Shaping a minibinder against ribosome-binding factor A

A methionine, set beside a proline at the end of a strand, marked this site on ribosome-binding factor A from the Parcubacteria group. A two-helix, 63-residue minibinder lay across it and the neighbouring helices.

Target: MRKIKKGKLEEIIHRLAAEFARDTASDTSLLTITRVELSPTGKEAKIYFTTMPENRENAALKFLIRKIPEFRKYVRVKSRIGVVPRIDFTIDYGERNRQRLDELSKKE

Starting binder: MSRREKRRYLRRMRRIAFAIFEAQQAVNASGLSPGEKRRLIKRLKDIHYLVQLFIMEVKREMQ

Predicted starting complex, target first:
Amino acid sequence: MRKIKKGKLEEIIHRLAAEFARDTASDTSLLTITRVELSPTGKEAKIYFTTMPENRENAALKFLIRKIPEFRKYVRVKSRIGVVPRIDFTIDYGERNRQRLDELSKKE
Amino acid sequence: MSRREKRRYLRRMRRIAFAIFEAQQAVNASGLSPGEKRRLIKRLKDIHYLVQLFIMEVKREMQ
């Protein structure tokens, strides 16, 4: 198994998470994967997301947590990495705040 | 790309993502058949996925 650099692994996980969410998430909301952060050892990955509308974020979190085993299998199959990090999904509060600010200061 | 240019670009991408969400809402509220709605929403989700890939590429290029 070829060793994958930490930054490249983050990229792979981010792309696959966005792809997975597109294919499995609700048709009434939009779920955006905003960043992936690997632990220093590379054994854990935090996957950050936002939703539109914002009030769907907790439902999306519960959905994603339930799908962790399926997502880890998806990563293993698609990326062929030997050890898939432990996955934690979390709401990207910083990006959510940026989304709110953009809506308040809309200029065309 | 400067910090100012990065912020401007990311703001534009957030606007595009919001437009995709608005289109999804319009499709769901339409008089289209359920099959047509599913097909159009799938296309919108594919476009949103591509937008995410563009954002990732720009963020990577800026580091």
């Amino acid at each position: 198994m070829r060793k994958i650099k930490k930054g490249k692994l983050e990229e792979i996980i981010h792309r696959l998470a966005a792809e997975f969410a597109r294919d499995t998430a609700s048709d009434t909301s939009l779920l955006t994967i905003t960043r992936v952060e690997l632990s220093p050892t590379g054994k854990e990955a935090k996957i950050y997301f936002t939703t539109m509308p914002e009030n769907r974020e907790n439902a999306a979190l519960k959905f994603l947590i339930r799908k962790i085993p399926e997502f880890r299998k998806y990563v293993r199959v698609k990326s062929r990495i030997g050890v898939v990090p432990r996955i934690d999904f979390t709401i990207d509060y910083g990006e959510r705040n940026r989304q709110r600010l953009d809506e308040l200061s809309k200029k065309e | 790309m400067s910090r100012r240019e990065k912020r401007r670009y990311l703001r534009r991408m957030r606007r595009i993502a919001f437009a995709i969400f608005e289109a999804q809402q319009a499709v769901n509220a339409s008089g289209l058949s359920p099959g047509e709605k599913r097909r159009l929403i799938k296309r919108l989700k594919d476009i949103h996925y591509l937008v995410q890939l563009f954002i990732m590429e720009v963020k990577r290029e800026m580091q």

Nothing was measured in the lab: structures and outcomes alike were computed. Each round edited the best design so far, called the reference. Edited residues are the binder's, and the partners they touch are the target's.

Round 1. In p.Arg11Gln/p.Arg14Glu/p.Met56Phe, Arg11 had rested on Asp102, Arg14 had paired with Glu95 and Asp102, and Met56 had lain on His14 and Arg15. The variant was predicted to bind about as well as the reference, which stayed. Gln11 lost contact and Phe56 met Glu11 and His14. Glu14 faced Glu95 but paired with Arg98, perhaps compensating.

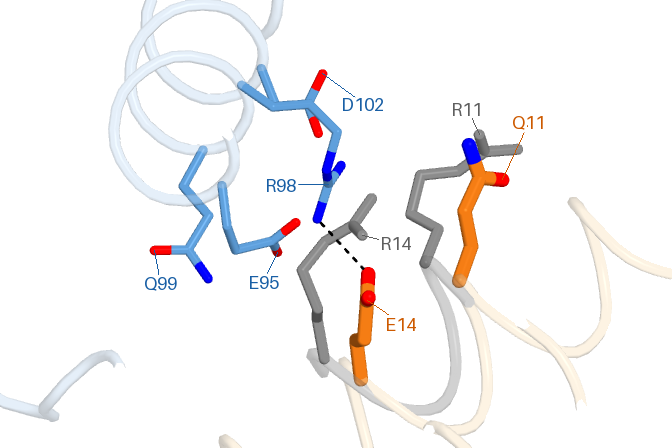
p.Arg14Glu/p.Arg11Gln near Glu95, Arg98 and Asp102, with old side chains gray, new ones orange and target residues blue. Only one of the repeated predictions is pictured each time, with dashes for its possible hydrogen bonds; the discussion ignores those that don't recur across predictions.

Round 2. Before p.Arg11His/p.Gln24Leu/p.Leu53Ile, Arg11 touched Asp102, Gln24 hydrogen-bonded to the backbone of Asp27 and Ser29, and Leu53 touched Arg15. The predicted consequence was a gain in binding, and this became the reference. His11 hydrogen-bonded to Asp102, Ile53 kept Arg15, and Leu24 settled against Thr28, Ser29 and Leu30. Burying that loop surface plausibly helped, though no edit was tested alone.

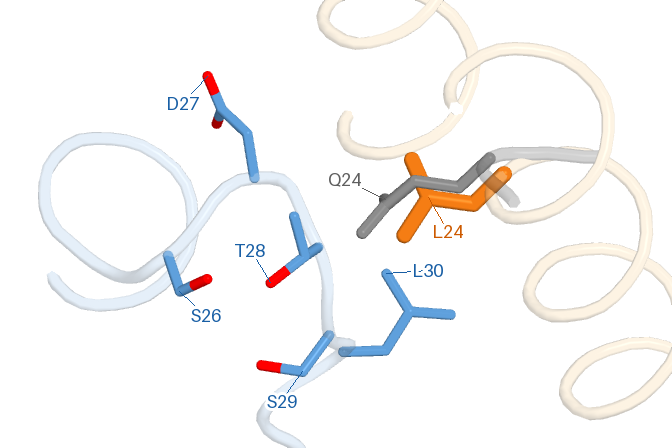
p.Gln24Leu beside the target's Ser26 to Leu30.

Round 3. p.Phe18Val/p.Leu24Gln/p.Ile53Leu shrank a ring touching Met52 and Glu103 and reversed the edits facing the loop and Arg15. It was thought to leave the binder far less able to bind. Val18 reached only Met52 and Gln24 regained its backbone bonds, suggesting that polar contacts here could not replace nonpolar coverage.

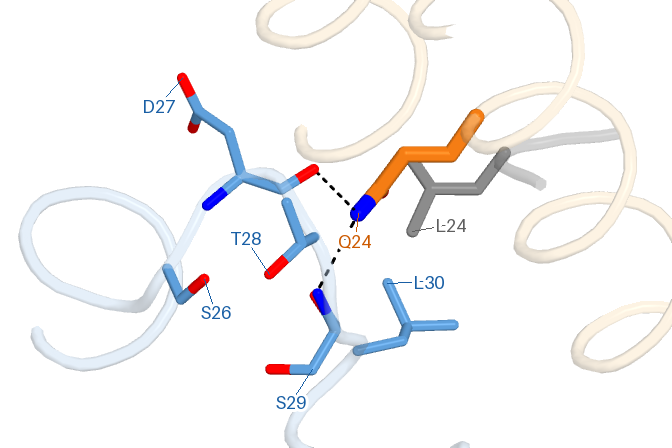
p.Leu24Gln beside the target's Ser26 to Leu30.

Round 4. With p.Arg15Trp/p.Ile41Trp/p.Arg60His, the outgoing residues had respectively grazed Lys106, leaned on Asp27, and engaged Gly7, Glu10 and Glu11. Modelled binding was severely impaired. The tryptophans lay on Lys106 and Asp27, while His60 kept only Glu11. Losing arginine's reach and charge beside these acids may have contributed.

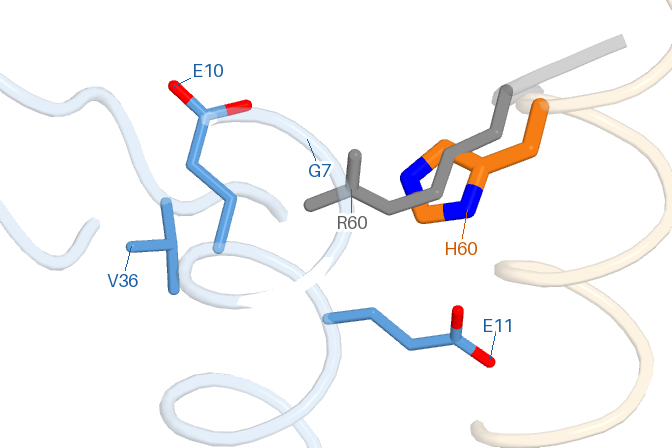
p.Arg60His near Gly7, Glu10 and Glu11.

Round 5. Ahead of p.His11Arg/p.Ala17Leu/p.Asp46Asn, His11 bonded to Asp102, Ala17 hardly reached Leu30 and Met52, and Asp46 paired with Arg22. Predicted binding was better than the reference's, and all three edits were carried forward. Arg11 only brushed Asp102, Asn46 hydrogen-bonded to Arg22, and Leu17 packed against Met52, probably filling space that alanine had left. The binder's Arg14 and Arg60 also recovered salt bridges to Asp102 and Glu11.

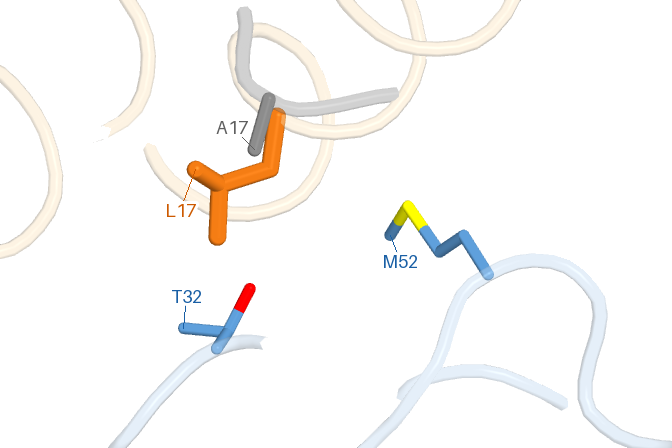
p.Ala17Leu beside Thr32 and Met52.

Round 6. p.Arg3Tyr/p.Leu17Ala/p.Asn28Arg replaced an arginine without steady partners, the leucine on Met52, and an asparagine bonded to Asp27's backbone. The variant was a far worse predicted binder. Tyr3 found no partner, Ala17 and Arg28 made only glancing contact, and the binder's Leu24 left Thr28 and Ser29. The first helix seemed to have loosened.

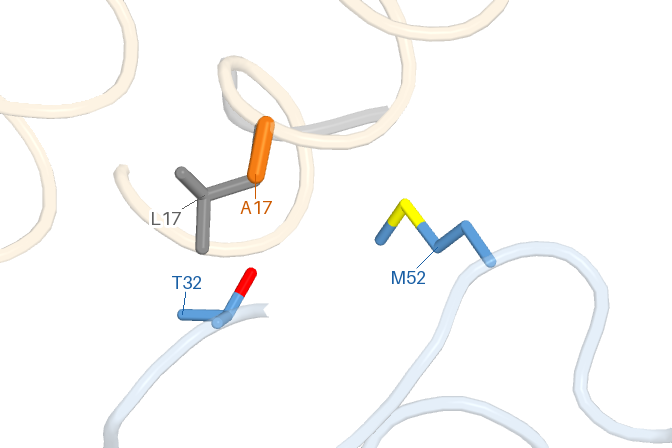
p.Leu17Ala beside Thr32 and Met52.

Round 7. In p.Leu24Ala/p.His48Lys/p.Arg60Lys, Leu24 had covered the loop, His48 had touched Leu30 and hydrogen-bonded to Thr32, and Arg60 had held Gly7 and Glu11. The computed result was a large loss of binding. Ala24 lost contact, Lys48 traded Thr32 for Leu31's backbone, and Lys60 kept just the Glu11 salt bridge. Preserving charge was apparently insufficient with so much packing gone.

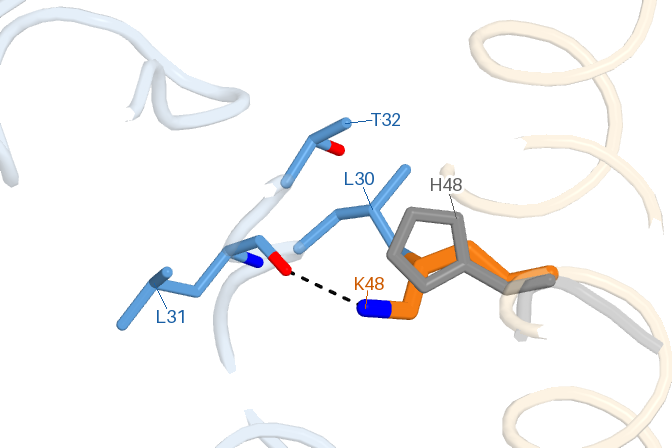
p.His48Lys beside Leu30, Leu31 and Thr32.

Round 8. Before p.Leu17Ala/p.Phe21Gln/p.Gln52Glu, Leu17 touched Met52, Phe21 spanned Leu30, Met52 and Pro53, and Gln52 met Ala18, Thr32 and Ile33's backbone. The binder was expected to be much less able to bind. Ala17 and Glu52 kept those partners, but Gln21 lost Pro53. Smaller or polar side chains probably covered this greasy patch poorly.

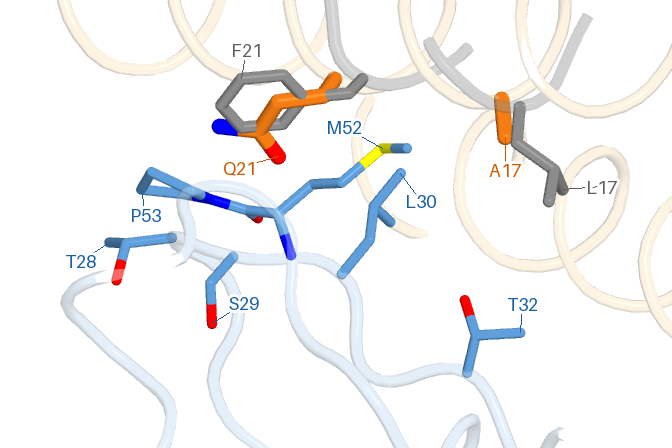
p.Phe21Gln/p.Leu17Ala around Leu30, Met52 and Pro53.

Round 9. p.Phe21Met/p.Ile41Glu/p.Tyr49Arg altered that same phenylalanine, the isoleucine on Asp27, and a tyrosine lying across Ala18, Glu19 and Arg22. Modelled binding was badly impaired. The complex could not be placed reliably, so new contacts were unknown. Repulsion of Glu41 by Asp27, or of Arg49 by Arg22, was conceivable.

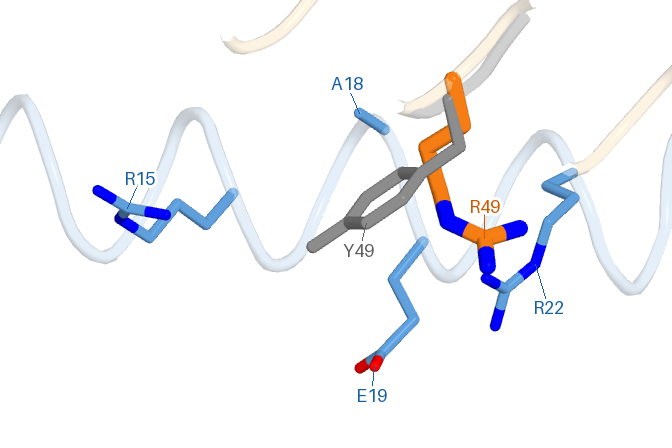
p.Tyr49Arg laid onto the reference's pose, near Ala18, Glu19 and Arg22.

Round 10. With p.Arg11Tyr/p.Phe18Leu/p.Met56Pro, Arg11 had brushed Asp102, Phe18 had touched Met52, and Met56 had spanned Glu11, His14 and Arg15. Predicted binding fell far below the reference's. Tyr11 lay on Asp102, Leu18 turned to Glu103 and Lys106, and Pro56 kept only His14. Proline likely distorted the helix, since the binder's Arg60 also let go of Gly7 and Glu11.

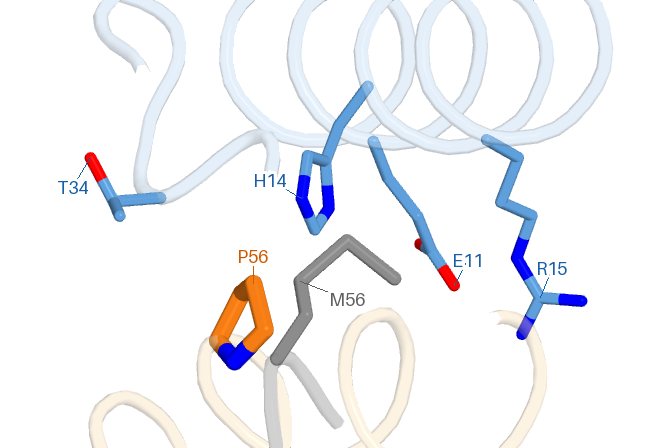
p.Met56Pro near Glu11, His14 and Arg15.

Round 11. Ahead of p.Arg14Ile/p.Leu17Tyr/p.Glu57Pro, Arg14 bridged Glu95 and Asp102, Leu17 touched Met52, and Glu57 paired with Arg15. The variant ranked as a much poorer predicted binder. Tyr17 added Thr32, but Ile14 could form no salt bridges and Pro57 lost contact. Another proline within a helix was a likely liability.

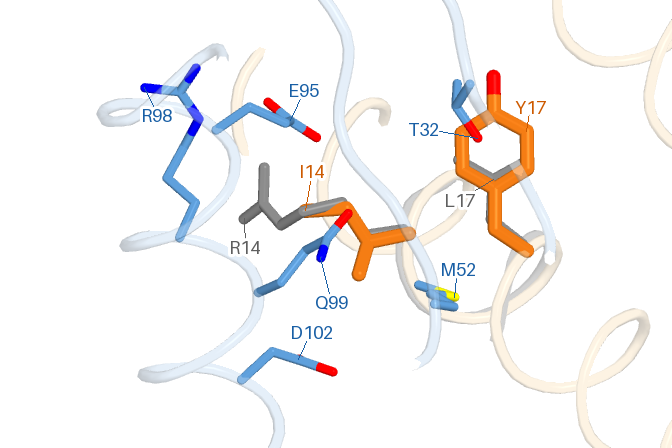
p.Arg14Ile/p.Leu17Tyr near Thr32, Met52, Glu95 and Asp102.

Round 12. p.Phe18Val/p.Lys45Glu/p.Tyr49Lys changed the rings on Met52 and on Ala18, Glu19 and Arg22, plus a lysine that paired with Asp27 and bonded to the backbone of Arg22, Ala25 and Ser26. A large loss of binding was predicted. No trustworthy arrangement emerged. Glutamate presumably suited neither the backbone carbonyls nor Asp27.

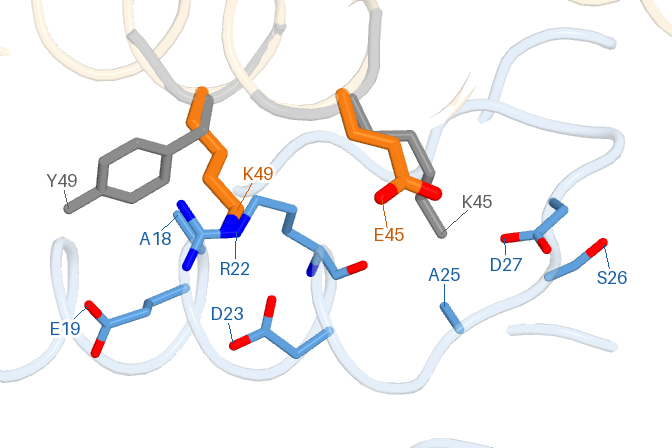
p.Lys45Glu/p.Tyr49Lys laid onto the reference's pose, near Glu19, Arg22 and Asp27.

Round 13. In p.Asn28Ser/p.His48Ala/p.Ile53Gln, the original partners were respectively Asp27's backbone, Leu30 with Thr32, and Arg15. The edits were thought to leave the binder far weaker. Ser28 and Gln53 barely reached the target, Ala48 kept only Leu30, and the binder's Leu24 slipped off Thr28 and Ser29. Several small losses probably added up.

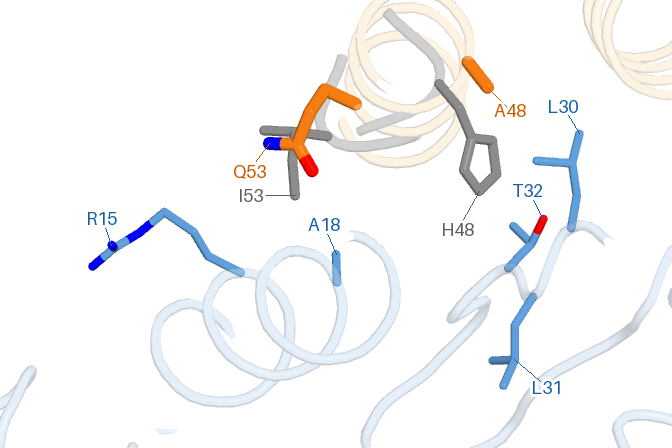
p.His48Ala/p.Ile53Gln near Arg15, Ala18, Leu30 and Thr32.

Round 14. Before p.Ile41Val/p.His48Asp/p.Tyr49Phe, Ile41 touched Asp27, His48 held Leu30 and Thr32, and Tyr49 covered Ala18, Glu19 and Arg22. Modelled binding was impaired. Val41 and Phe49 kept their partners, so suspicion fell on Asp48, which lost Thr32, although the binder's Leu17 also left Met52.

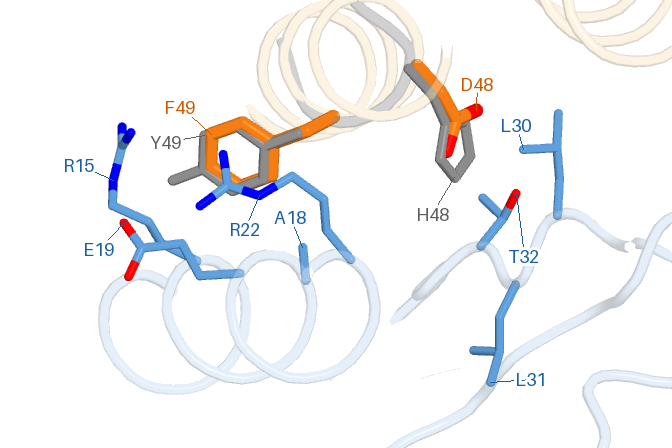
p.Tyr49Phe/p.His48Asp near Ala18, Glu19, Arg22, Leu30 and Thr32.

Round 15. With p.Arg14Glu/p.Leu24Ala/p.Glu57Leu, the old side chains had bridged Glu95 and Asp102, covered the loop, and paired with Arg15. Expected binding was worse than the reference's. Ala24 lost contact and Leu57 nearly did. Glu14 faced Glu95 without the Arg98 pairing seen in round 1, perhaps leaving the repulsion uncompensated.

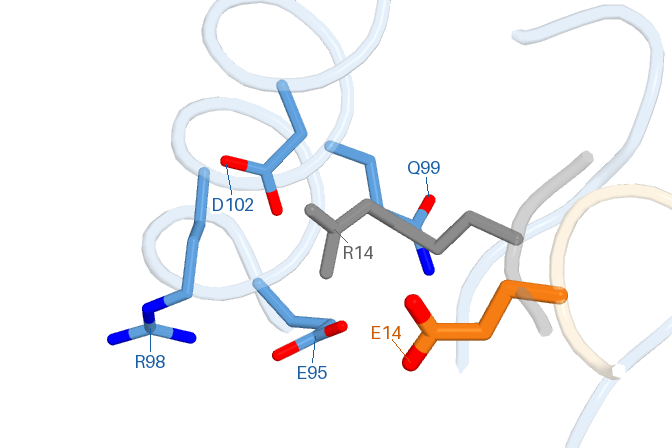
p.Arg14Glu near Glu95, Arg98 and Asp102.

Round 16. p.Phe21Ile/p.Asn28Arg/p.Asn46Leu replaced the ring on Leu30, Met52 and Pro53 and the asparagines bonded to Asp27 and Arg22. The variant was predicted to be a far worse binder. Ile21 gained Ser29 but lost Pro53, Arg28 lay on Thr28, and Leu46 only grazed Arg22. The lost hydrogen bonds and shorter reach probably both mattered.

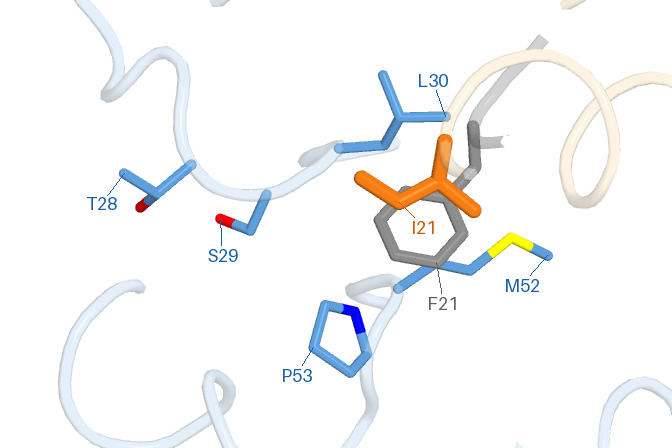
p.Phe21Ile near Ser29, Leu30, Met52 and Pro53.

Round 17. Ahead of p.Phe21Ile/p.Leu24Phe/p.Met56Leu, Phe21 covered the Met52 patch, Leu24 the loop, and Met56 Glu11, His14 and Arg15. The computed effect on binding was a large loss. Phe24 kept the loop, but Ile21 missed Pro53, Leu56 missed Glu11, and the binder's Leu17 and Phe18 left Met52. Shape, and not merely hydrophobicity, seemed to count.

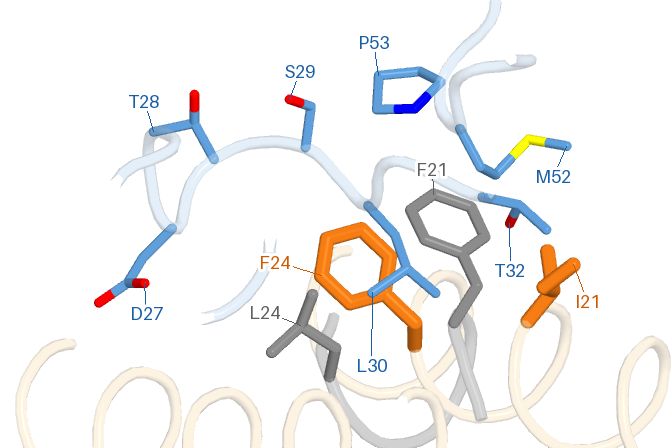
p.Leu24Phe/p.Phe21Ile near Thr28, Leu30, Met52 and Pro53.

Round 18. In p.Phe21Trp/p.Tyr49Gly/p.Glu57His, Phe21 had covered the Met52 patch, Tyr49 had spanned Ala18, Glu19 and Arg22, and Glu57 had paired with Arg15. The binder was expected to be less able to bind. Trp21 kept all its partners and bonded to Met52's backbone, while His57 met Glu11. Gly49, which barely reached Arg22 and suits helices poorly, may have outweighed that added bond.

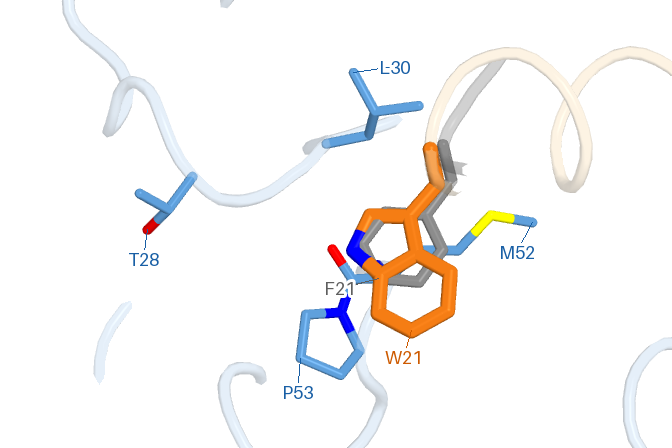
p.Phe21Trp near Leu30, Met52 and Pro53.

Round 19. Before p.Lys45Tyr/p.His48Phe/p.Arg60Gln, Lys45 gripped Asp27 and the nearby backbone, His48 bonded to Thr32, and Arg60 held Gly7 and Glu11. Modelled binding was greatly impaired. Tyr45 lay on Ala25 and Leu30 and bonded to the loop backbone, Phe48 packed without a hydrogen bond, and Gln60 only touched Glu11. Packing apparently could not replace the lost charges and the Thr32 bond.

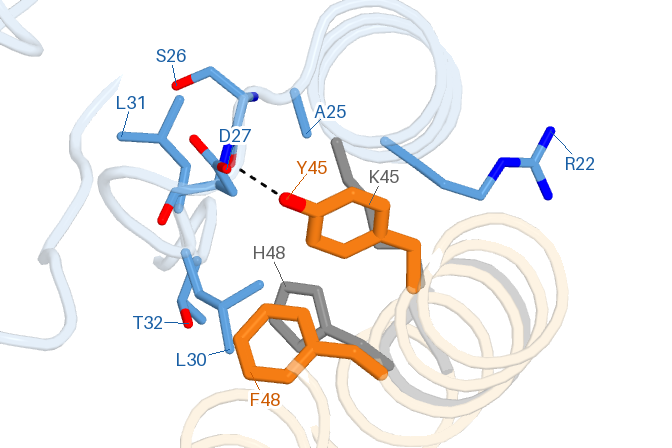
p.Lys45Tyr/p.His48Phe near Ala25, Asp27, Leu30 and Thr32.

The best design was that of round 5, carrying p.Ala17Leu/p.Gln24Leu/p.Asp46Asn/p.Leu53Ile, with Arg11 restored. It had a confidently modelled interface and was predicted to bind far better than the start.

Final binder: MSRREKRRYLRRMRRILFAIFEALQAVNASGLSPGEKRRLIKRLKNIHYLVQIFIMEVKREMQ

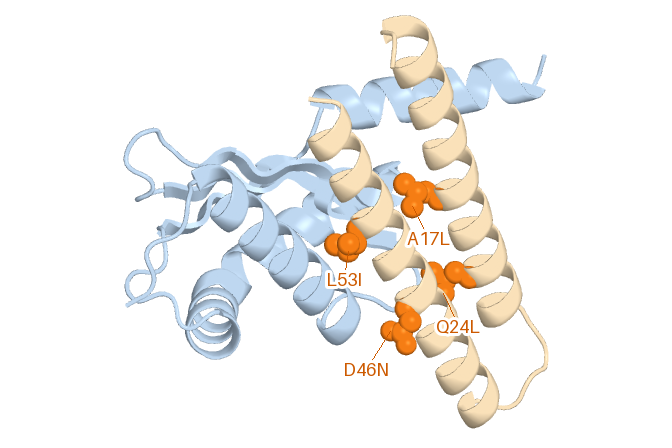
The final complex, with the target pale blue, the binder pale orange and side chains differing from the start as orange spheres.

Because edits always came in threes, each position's role remained an inference. The predictions favored a nonpolar face over the target's Leu30, Met52 and Pro53: leucine at binder positions 17 and 24, phenylalanine at 18, and at 21 an aromatic ring reaching Pro53. Around it they favored Lys45 and Asn28 for the Asp27 loop, His48 and Gln52 for the Thr32 strand, and Asn46, a ring at 49 and Ile53 along the target helix from Arg15 to Arg22. Arg60 suited Glu11, and Arg14 suited Glu95 and Asp102, though less decisively. They disfavored helical prolines, small or polar replacements on the nonpolar face, acids facing Asp27, and side chains at 48 that gave up the hydrogen bond to Thr32.